# An antibody Fv against an SRPBCC family protein

Our starting design is an antibody Fv that sits across two neighbouring surfaces of its target, an SRPBCC family protein.

Target sequence: MASRNIAFNLVVKAPRPAVFAWLGDHEKFGSLLPGRTKRIIDGTGPGGVNGAGSVRRVSFGVSYTDEKVTALIPDEYVEYTVIEGSPVKNHLGCIRLTDTADGGTEIDYRITFDPRISFLGAPTEMLVRHILGGGLAKLKQRVERAA

Starting design: VH: EVQLVQSGAEVKKPGASVKVSCKASGYNLTDYGTYWVRQAPGQGLEWIGEIDLLFDYINFNEKFKSRATLTVDTSTSTAYLELSSLRSEDTAVYYCARESLPTYWGQGTLVTVSS VL: DIQMTQSPSSLSASVGDRVTITCKASQNIYILLAWFQQKPGKAPKGLIYSASSLQSGVPSRFSGSGSGTDFTLTISSLQPEDFATYYCQQTLISPITFGQGTKVEIK

The two are predicted to dock like this:
Amino acid sequence: MASRNIAFNLVVKAPRPAVFAWLGDHEKFGSLLPGRTKRIIDGTGPGGVNGAGSVRRVSFGVSYTDEKVTALIPDEYVEYTVIEGSPVKNHLGCIRLTDTADGGTEIDYRITFDPRISFLGAPTEMLVRHILGGGLAKLKQRVERAA
Amino acid sequence: EVQLVQSGAEVKKPGASVKVSCKASGYNLTDYGTYWVRQAPGQGLEWIGEIDLLFDYINFNEKFKSRATLTVDTSTSTAYLELSSLRSEDTAVYYCARESLPTYWGQGTLVTVSS
Amino acid sequence: DIQMTQSPSSLSASVGDRVTITCKASQNIYILLAWFQQKPGKAPKGLIYSASSLQSGVPSRFSGSGSGTDFTLTISSLQPEDFATYYCQQTLISPITFGQGTKVEIK
């Protein structure tokens, strides 16, 4: 069974706190994606209600996917996994923010998963690339306009 | 155990209204949306609309938008579909379903519209 | 709106036969397709979600395949209890739409 790897790397002309205000907030980042996003369980660790232990529900059509934040370092790092409602196993999403020399932010967003059925790996990857790629483009636009 | 139990069969005259109930157990209606589907005799499934309190969201198939009302009473854990200005073409079995995968369905409510 | 077209509208088969039902979406729905079984007088029952994920309690003779616009439900060895009508459903976007149904009759 072939694991799938998705990577986004982009530069946003804004400091890390401005970028992380979106990427570290379930509902704020979710507003840039198709469908609807709601935090259904509050976190108790670093990052507050959006931090470690928090769960977000992402819904479109009749589908739900629940994602749990497993680690969060404010303005720097978010790690999350799918816990319910997806055709994938061993899902891991990792977002890391680093400073650029010009006072901007480099986003390194990596997603890995194993498809439950091998021939659905590529279509699932295409869906994830479409959704998150669009969201990240909107995030960059929104954050850079506010700067 | 997730279960949706609907109200009993109804016979209505053209022009009347009907209100079908869908009582949920095993989950909270504020955690999952509810959608409604009907099936005329010998026909396929037709989506009517959805209500999802988690997202403060209601949406309808355009065909029903002027005549359908969707509500949820959280105190009784019951979702409702009301369909007004009934016509004979509205004769169908009406189903509620939980917006989830897997989907859970109510047992259906036969609504007969006859003069 | 996304239109879902099933074929065939009906079929007859013998116990033990391999049965294939197709569903075509009018636009790309990725893997966001579900299959339901409905027996006369009963509510629909979920079989498959996300194109090929088998629901708990569904026999392994049921399988789903496809992505994009073309999807298939397969029953590898038809059993007497599989007499039913089968529907596909796109789960991408409202309004949620269903295929017209395929009635499977056992000879």
């Amino acid at each position: 069974m072939a694991s799938r790897n998705i990577a986004f790397n982009l530069v946003v002309k804004a400091p890390r706190p401005a970028v992380f205000a979106w990427l570290g907030d379930h509902e704020k980042f979710g507003s840039l994606l198709p469908g609807r996003t709601k935090r259904i369980i509050d976190g108790t660790g670093p990052g507050g209600v959006n931090g470690a232990g928090s769960v977000r529900r992402v819904s479109f059509g009749v589908s739900y996917t629940d994602e749990k934040v497993t680690a969060l370092i404010p303005d720097e790092y978010v790690e999350y996994t799918v816990i319910e409602g997806s055709p994938v196993k061993n899902h891991l999403g990792c977002i890391r923010l680093t400073d650029t020399a010009d006072g901007g932010t480099e986003i390194d967003y990596r997603i890995t998963f194993d498809p439950r059925i091998s021939f659905l790996g590529a279509p699932t990857e295409m869906l994830v690339r479409h959704i998150l790629g669009g969201g990240l483009a909107k995030l960059k636009q929104r954050v850079e306009r506010a700067a | 155990e997730v279960q949706l139990v609907q109200s009993g069969a109804e016979v209505k005259k053209p022009g009347a209204s009907v209100k079908v109930s869908c009582k949920a157990s095993g989950y909270n209606l504020t955690d999952y949306g509810t959608y409604w589907v009907r099936q005329a005799p010998g026909q396929g499934l037709e989506w009517i609309g959805e209500i999802d309190l988690l997202f403060d969201y209601i949406n309808f198939n355009e065909k029903f938008k002027s005549r359908a009302t969707l509500t949820v009473d959280t105190s009784t854990s019951t979702a409702y579909l009301e369909l007004s200005s009934l016509r004979s073409e509205d004769t169908a079995v009406y189903y509620c379903a939980r917006e989830s995968l897997p989907t859970y369905w109510g047992q259906g409510t036969l609504v007969t519209v006859s003069s | 709106d996304i239109q879902m077209t099933q074929s065939p509208s009906s079929l007859s088969a013998s116990v033990g036969d391999r049965v294939t039902i197709t569903c075509k979406a009018s636009q790309n729905i990725y893997i966001l397709l579900a299959w339901f079984q409905q027996k006369p007088g009963k509510a629909p029952k979920g079989l498959i979600y996300s194109a090929s994920s088998l629901q708990s309690g569904v026999p392994s003779r049921f399988s789903g395949s496809g992505s994009g616009t073309d999807f298939t439900l397969t029953i590898s060895s038809l059993q007497p209890e599989d007499f039913a009508t089968y529907y596909c459903q796109q789960t991408l976007i409202s309004p949620i739409t269903f295929g017209q149904g395929t009635k499977v009759e056992i000879k």

Numbering is sequential along each chain, and antibody residues are marked heavy or light. The heavy chain covers the target's strands around Arg36, Lys38, Arg57 and Tyr64. The light chain meets target Phe60 and a helical surface bearing Leu120, Pro123 and Leu127. Both chains close around target Val62, in a short loop.

Every structure and outcome here comes from computation rather than measurement.

## 1. Heavy F55L

Would you classify heavy F55L as likely to enhance affinity, reduce it or leave it alone?

Prediction: Affinity-reducing.

Heavy Phe55, in CDR-H2, lies against target Arg36, Thr37, Lys38 and Ser59. Leucine may cover these strands less well than a flat ring, though the mutant cannot be placed reliably.

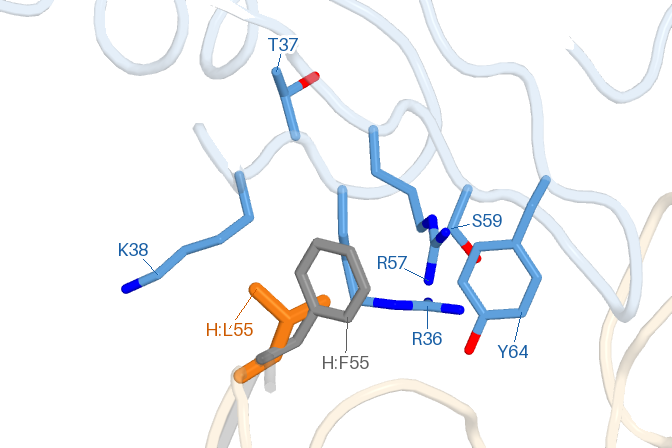
Heavy F55L is overlaid on the parent's pose near target Arg36 and Lys38, with the old side chain gray, the new one orange and target residues blue. The close-ups each come from a single predicted structure, whose polar contacts are dashed; the discussion ignores those that don't recur across predictions.

## 2. Heavy F55Y

Is heavy F55Y harmful or helpful to the complex?

Prediction: Very harmful.

Tyrosine keeps the ring and adds only a hydroxyl, so aromaticity is not enough. That hydroxyl may lack room or a partner on the target's strands, but the pose is too uncertain to tell.

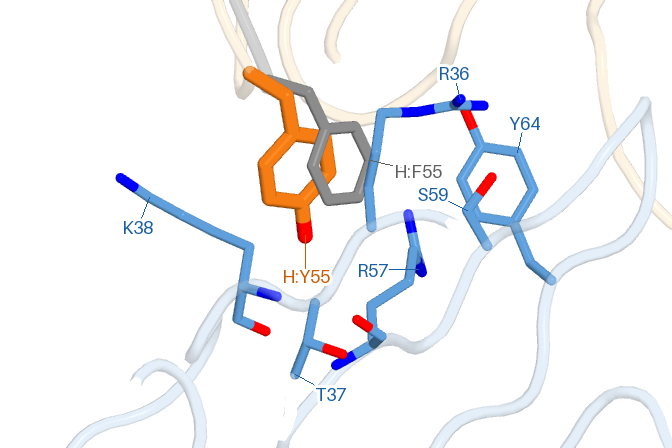
Heavy F55Y is overlaid on the parent's pose beside target Arg36, Lys38 and Ser59.

## 3. Heavy L101Y and light S52Y

Are heavy L101Y and light S52Y together predicted to strengthen or weaken binding?

Prediction: They weaken it.

Heavy Leu101, in CDR-H3, touches target Val62 and Ser63, while light Ser52, in CDR-L2, meets target Leu120. Either tyrosine could crowd its site, but no dependable structure emerges and neither is tested alone.

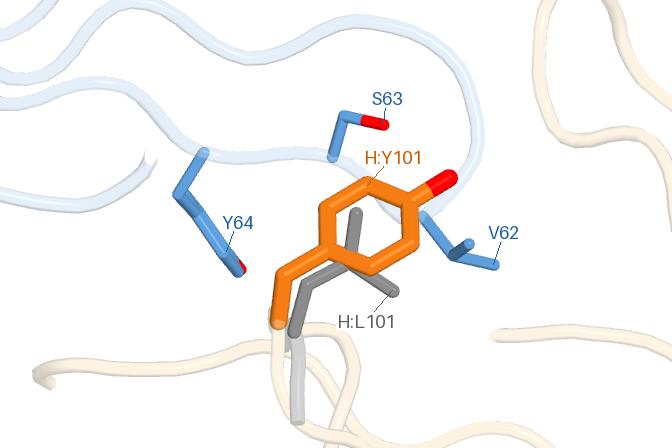
Heavy L101Y is overlaid on the parent's pose near target Val62, Ser63 and Tyr64.

## 4. Heavy D31Y and light L32V

Could heavy D31Y with light L32V cost the antibody some of its modelled grip?

Prediction: Yes, the grip loosens.

Heavy Asp31 makes a backbone hydrogen bond to target Arg57, and light Leu32 rests against target Phe60 and Leu127. The shorter valine may fail to span that hydrophobic pair, although the new contacts are unclear and either substitution could be responsible.

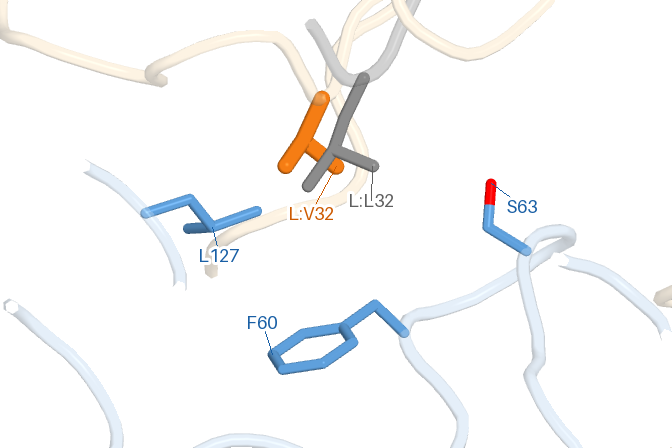
Light L32V is shown with target Phe60, Ser63 and Leu127.

## 5. Light L32I and T91P

What is the expected binding outcome of light L32I with light T91P?

Prediction: Probably much diminished binding.

Isoleucine changes the branching beside target Phe60 and Leu127. Proline replaces light Thr91, which touches target Val62, and removes a backbone hydrogen-bond donor. It might distort CDR-L3, but we have no trustworthy pose to check.

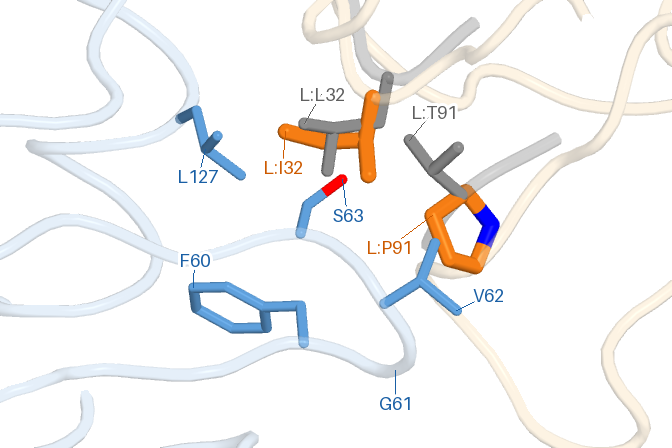
Light L32I and T91P appear beside target Phe60, Val62 and Leu127.

## 6. Heavy L54T and S100R

Should we expect heavy L54T with heavy S100R to be affinity-enhancing, affinity-reducing or neutral?

Prediction: Strongly affinity-reducing.

Heavy Leu54 leans on target Lys38 and Ile40, whereas heavy Ser100 only grazes target Val62 and Tyr64. The mutant's placement is uncertain. Threonine plausibly gives up hydrophobic contact, and arginine may be too bulky beside the target loop.

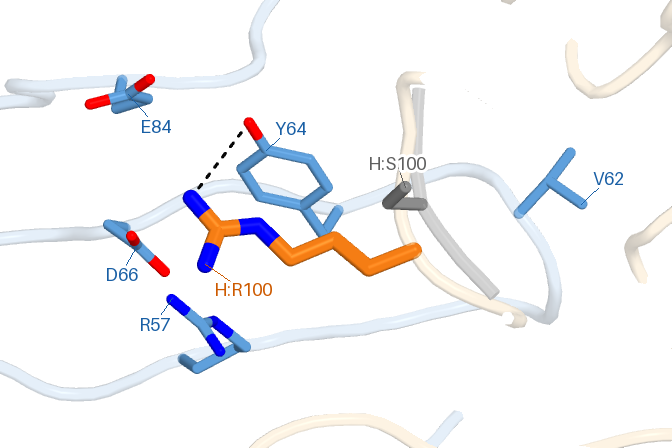
Heavy S100R is shown with target Val62, Tyr64, Asp66 and Glu84.

## 7. Light S53L

Does light S53L harm or help the complex?

Prediction: It helps greatly.

Light Ser53, in CDR-L2, has no consistent partner. Leucine reaches target Pro87, Arg116, Ile117 and Leu120, and light Ile31 also gains contact with target Leu120. Burying this largely hydrophobic patch probably explains the gain. Light S53L enters the parent sequence as its first change.

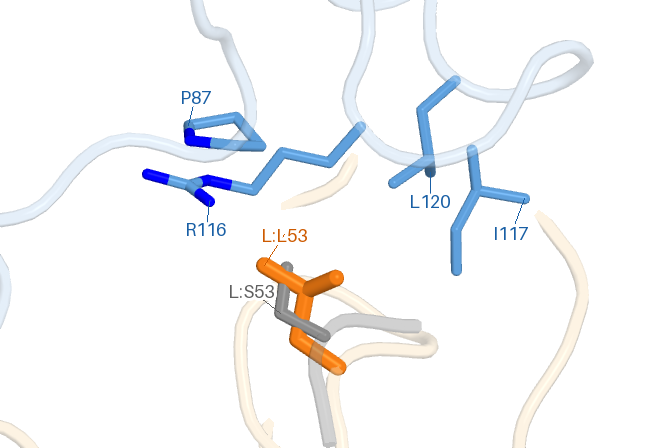
Light S53L appears with target Pro87, Arg116, Ile117 and Leu120.

## 8. Heavy F55Y

On this new parent, is heavy F55Y predicted to strengthen or weaken binding?

Prediction: It weakens it sharply.

Heavy Phe55 holds its earlier contacts plus target Arg57, and tyrosine again leaves the pose unresolved. The added light-chain contacts apparently cannot make up for the hydroxyl.

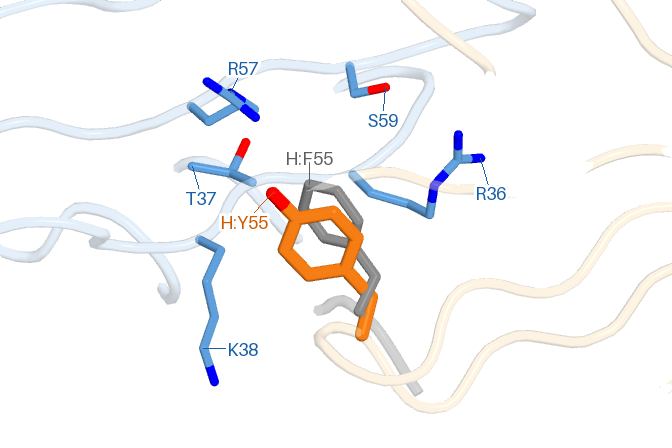
Heavy F55Y is overlaid on the parent's pose near target Arg36, Lys38 and Arg57.

## 9. Light Y30F and T91I

Could light Y30F with light T91I loosen the predicted grip?

Prediction: Yes, it loosens.

Light Phe30 keeps the tyrosine's contacts with target Met126 and Leu127 and adds His130. Light Ile91 still meets target Val62, but light Ile96 loses both target Gly61 and Val62. The larger residue at light 91 may displace this neighbour, though the pair does not isolate it.

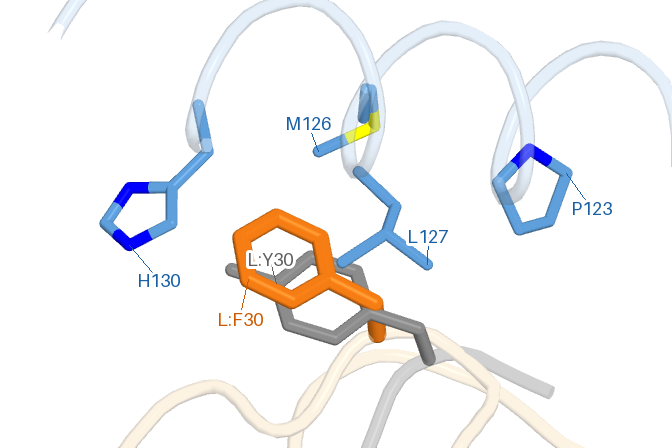
Light Y30F is shown with target Met126, Leu127 and His130.

## 10. Heavy Y32K

What binding outcome do you expect from heavy Y32K?

Prediction: Probably greatly diminished binding.

In the parent, heavy Tyr32 of CDR-H1 only brushes target Arg57 and Tyr64. Lysine puts a positive charge near that arginine, suggesting repulsion. Elsewhere, heavy Glu99 gains a salt bridge to target Arg36, but light Ile31 loses target Pro87 and Leu120, and light Ile96 loses target Gly61.

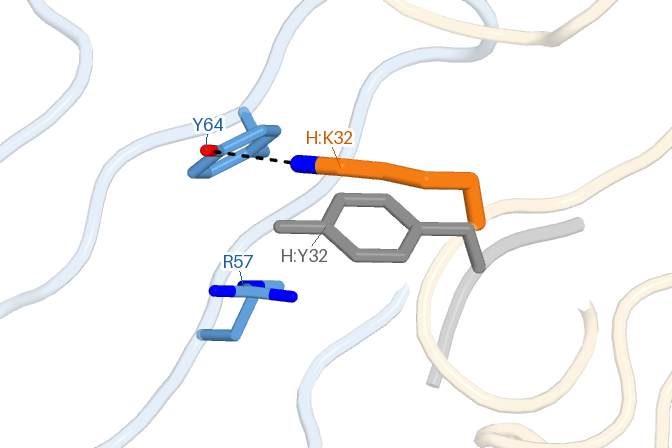
Heavy Y32K appears beside target Arg57 and Tyr64.

## 11. Light L92F

How would you classify the predicted effect of light L92F on affinity?

Prediction: Affinity-enhancing.

Light Leu92, in CDR-L3, touches target Phe60. Phenylalanine keeps that contact, reaches target Leu127 and restores a backbone hydrogen bond with target Gly61 seen in the starting design. The larger ring seems to fill this hydrophobic corner better, and the parent sequence adopts it.

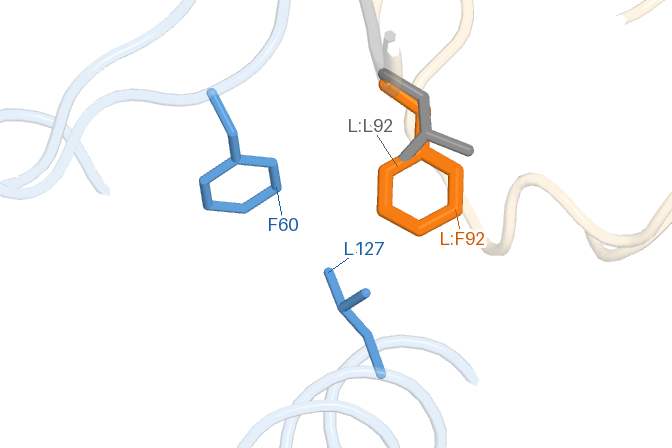
Light L92F is shown with target Phe60 and Leu127.

## 12. Heavy E99D and light I96M

Is heavy E99D with light I96M harmful or helpful?

Prediction: Very harmful.

Heavy Glu99 skims target Gly61 and Val62, while the shorter aspartate settles against Val62. Light Met96 keeps only target Gly61 of isoleucine's two partners. Backbone hydrogen bonds from light Thr91 to target Val62 and light Phe92 to target Gly61 disappear, suggesting a poorly seated loop.

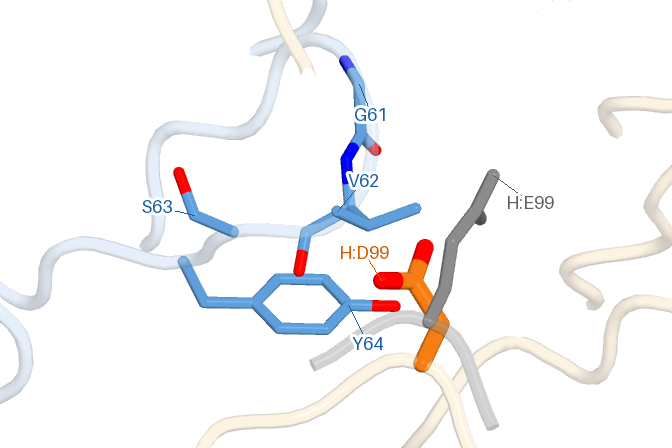
Heavy E99D appears with target Gly61, Val62 and Tyr64.

## 13. Light I96M

Is light I96M alone predicted to strengthen or weaken binding?

Prediction: It weakens it.

Methionine touches target Gly61 and Val62 just as isoleucine does, yet light Thr91 again loses its backbone bond to target Val62. The stiffer isoleucine may support that geometry better. The milder loss here suggests that heavy E99D adds to the previous mutant's damage.

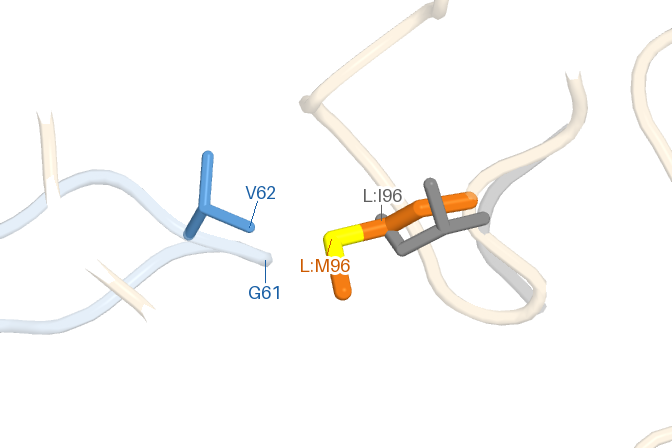
Light I96M is shown beside target Gly61 and Val62.

## 14. Heavy F55H and S100T

Could heavy F55H with heavy S100T cost some of the computed grip?

Prediction: Yes, a great deal.

Histidine offers the target's strands a smaller, more polar ring. Threonine adds a methyl group where heavy Ser100 now shares a backbone hydrogen bond with target Val62. Either could spoil the fit, and the mutant yields no reliable contacts to inspect.

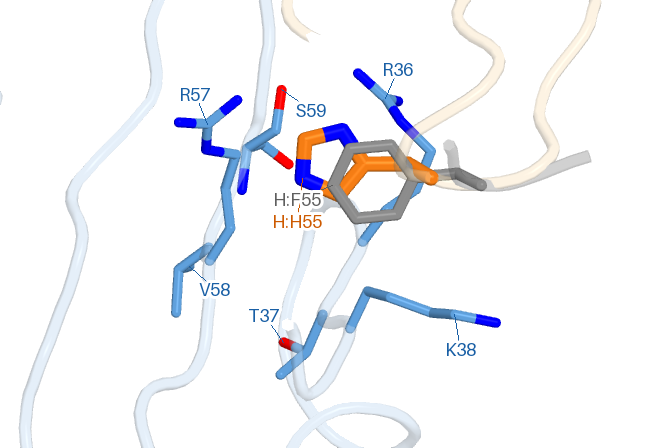
Heavy F55H is overlaid on the parent's pose near target Arg36, Lys38 and Ser59.

## 15. Heavy E99K and light S52A

What is the expected binding outcome of heavy E99K with light S52A?

Prediction: Probably improved binding.

Where glutamate hardly engages, heavy Lys99 hydrogen-bonds to target Ser59 and lies along Val62 and Tyr64. Target Tyr64 also regains hydrogen bonds with heavy Gly33 and Asp52. Light Ala52 nestles against target Phe119 and Leu120, a nonpolar surface that serine only skirts.

These gains apparently outweigh the loss of target Gly61's contacts with light Phe92 and Ile96. We cannot divide the credit, and both substitutions are kept.

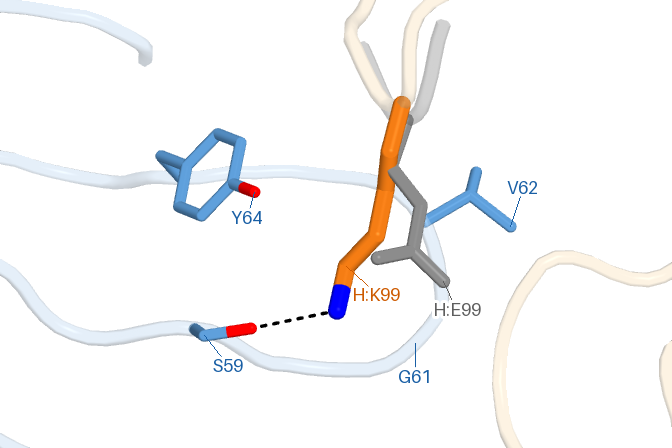
Heavy E99K appears with target Ser59, Val62 and Tyr64.

## What this target wants

The best design carries heavy E99K and light S52A, S53L and L92F. Its interface is confidently modelled, and its predicted binding is far better than at the start.

Final design: VH: EVQLVQSGAEVKKPGASVKVSCKASGYNLTDYGTYWVRQAPGQGLEWIGEIDLLFDYINFNEKFKSRATLTVDTSTSTAYLELSSLRSEDTAVYYCARKSLPTYWGQGTLVTVSS VL: DIQMTQSPSSLSASVGDRVTITCKASQNIYILLAWFQQKPGKAPKGLIYSAALLQSGVPSRFSGSGSGTDFTLTISSLQPEDFATYYCQQTFISPITFGQGTKVEIK

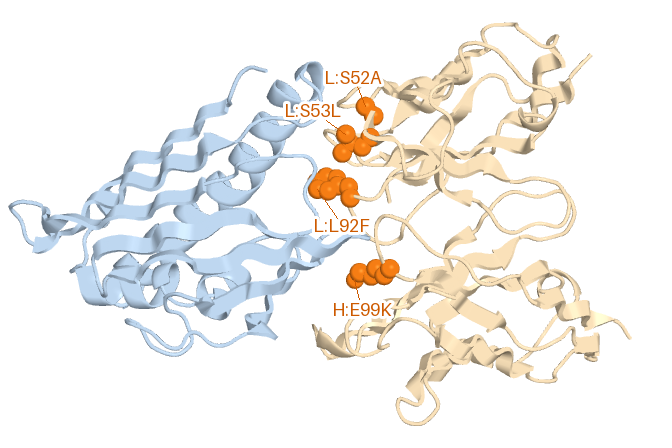
The final complex shows the target in pale blue, the antibody in pale orange and the changed side chains as orange spheres.

On the target's helical side and around its Phe60, the predictions favor hydrophobic coverage: above all leucine at light 53, then phenylalanine at light 92. Alanine at light 52 and lysine at heavy 99 are favored as a pair.

On the strands, they favor phenylalanine at heavy 55 over leucine or tyrosine, and disfavor lysine at heavy 32, close to target Arg57. Around target Val62, they favor isoleucine over methionine at light 96. With evidence only from paired substitutions, they also favor keeping light Thr91, heavy Ser100 and heavy Leu101, and avoiding proline or extra bulk among these residues that cradle the loop.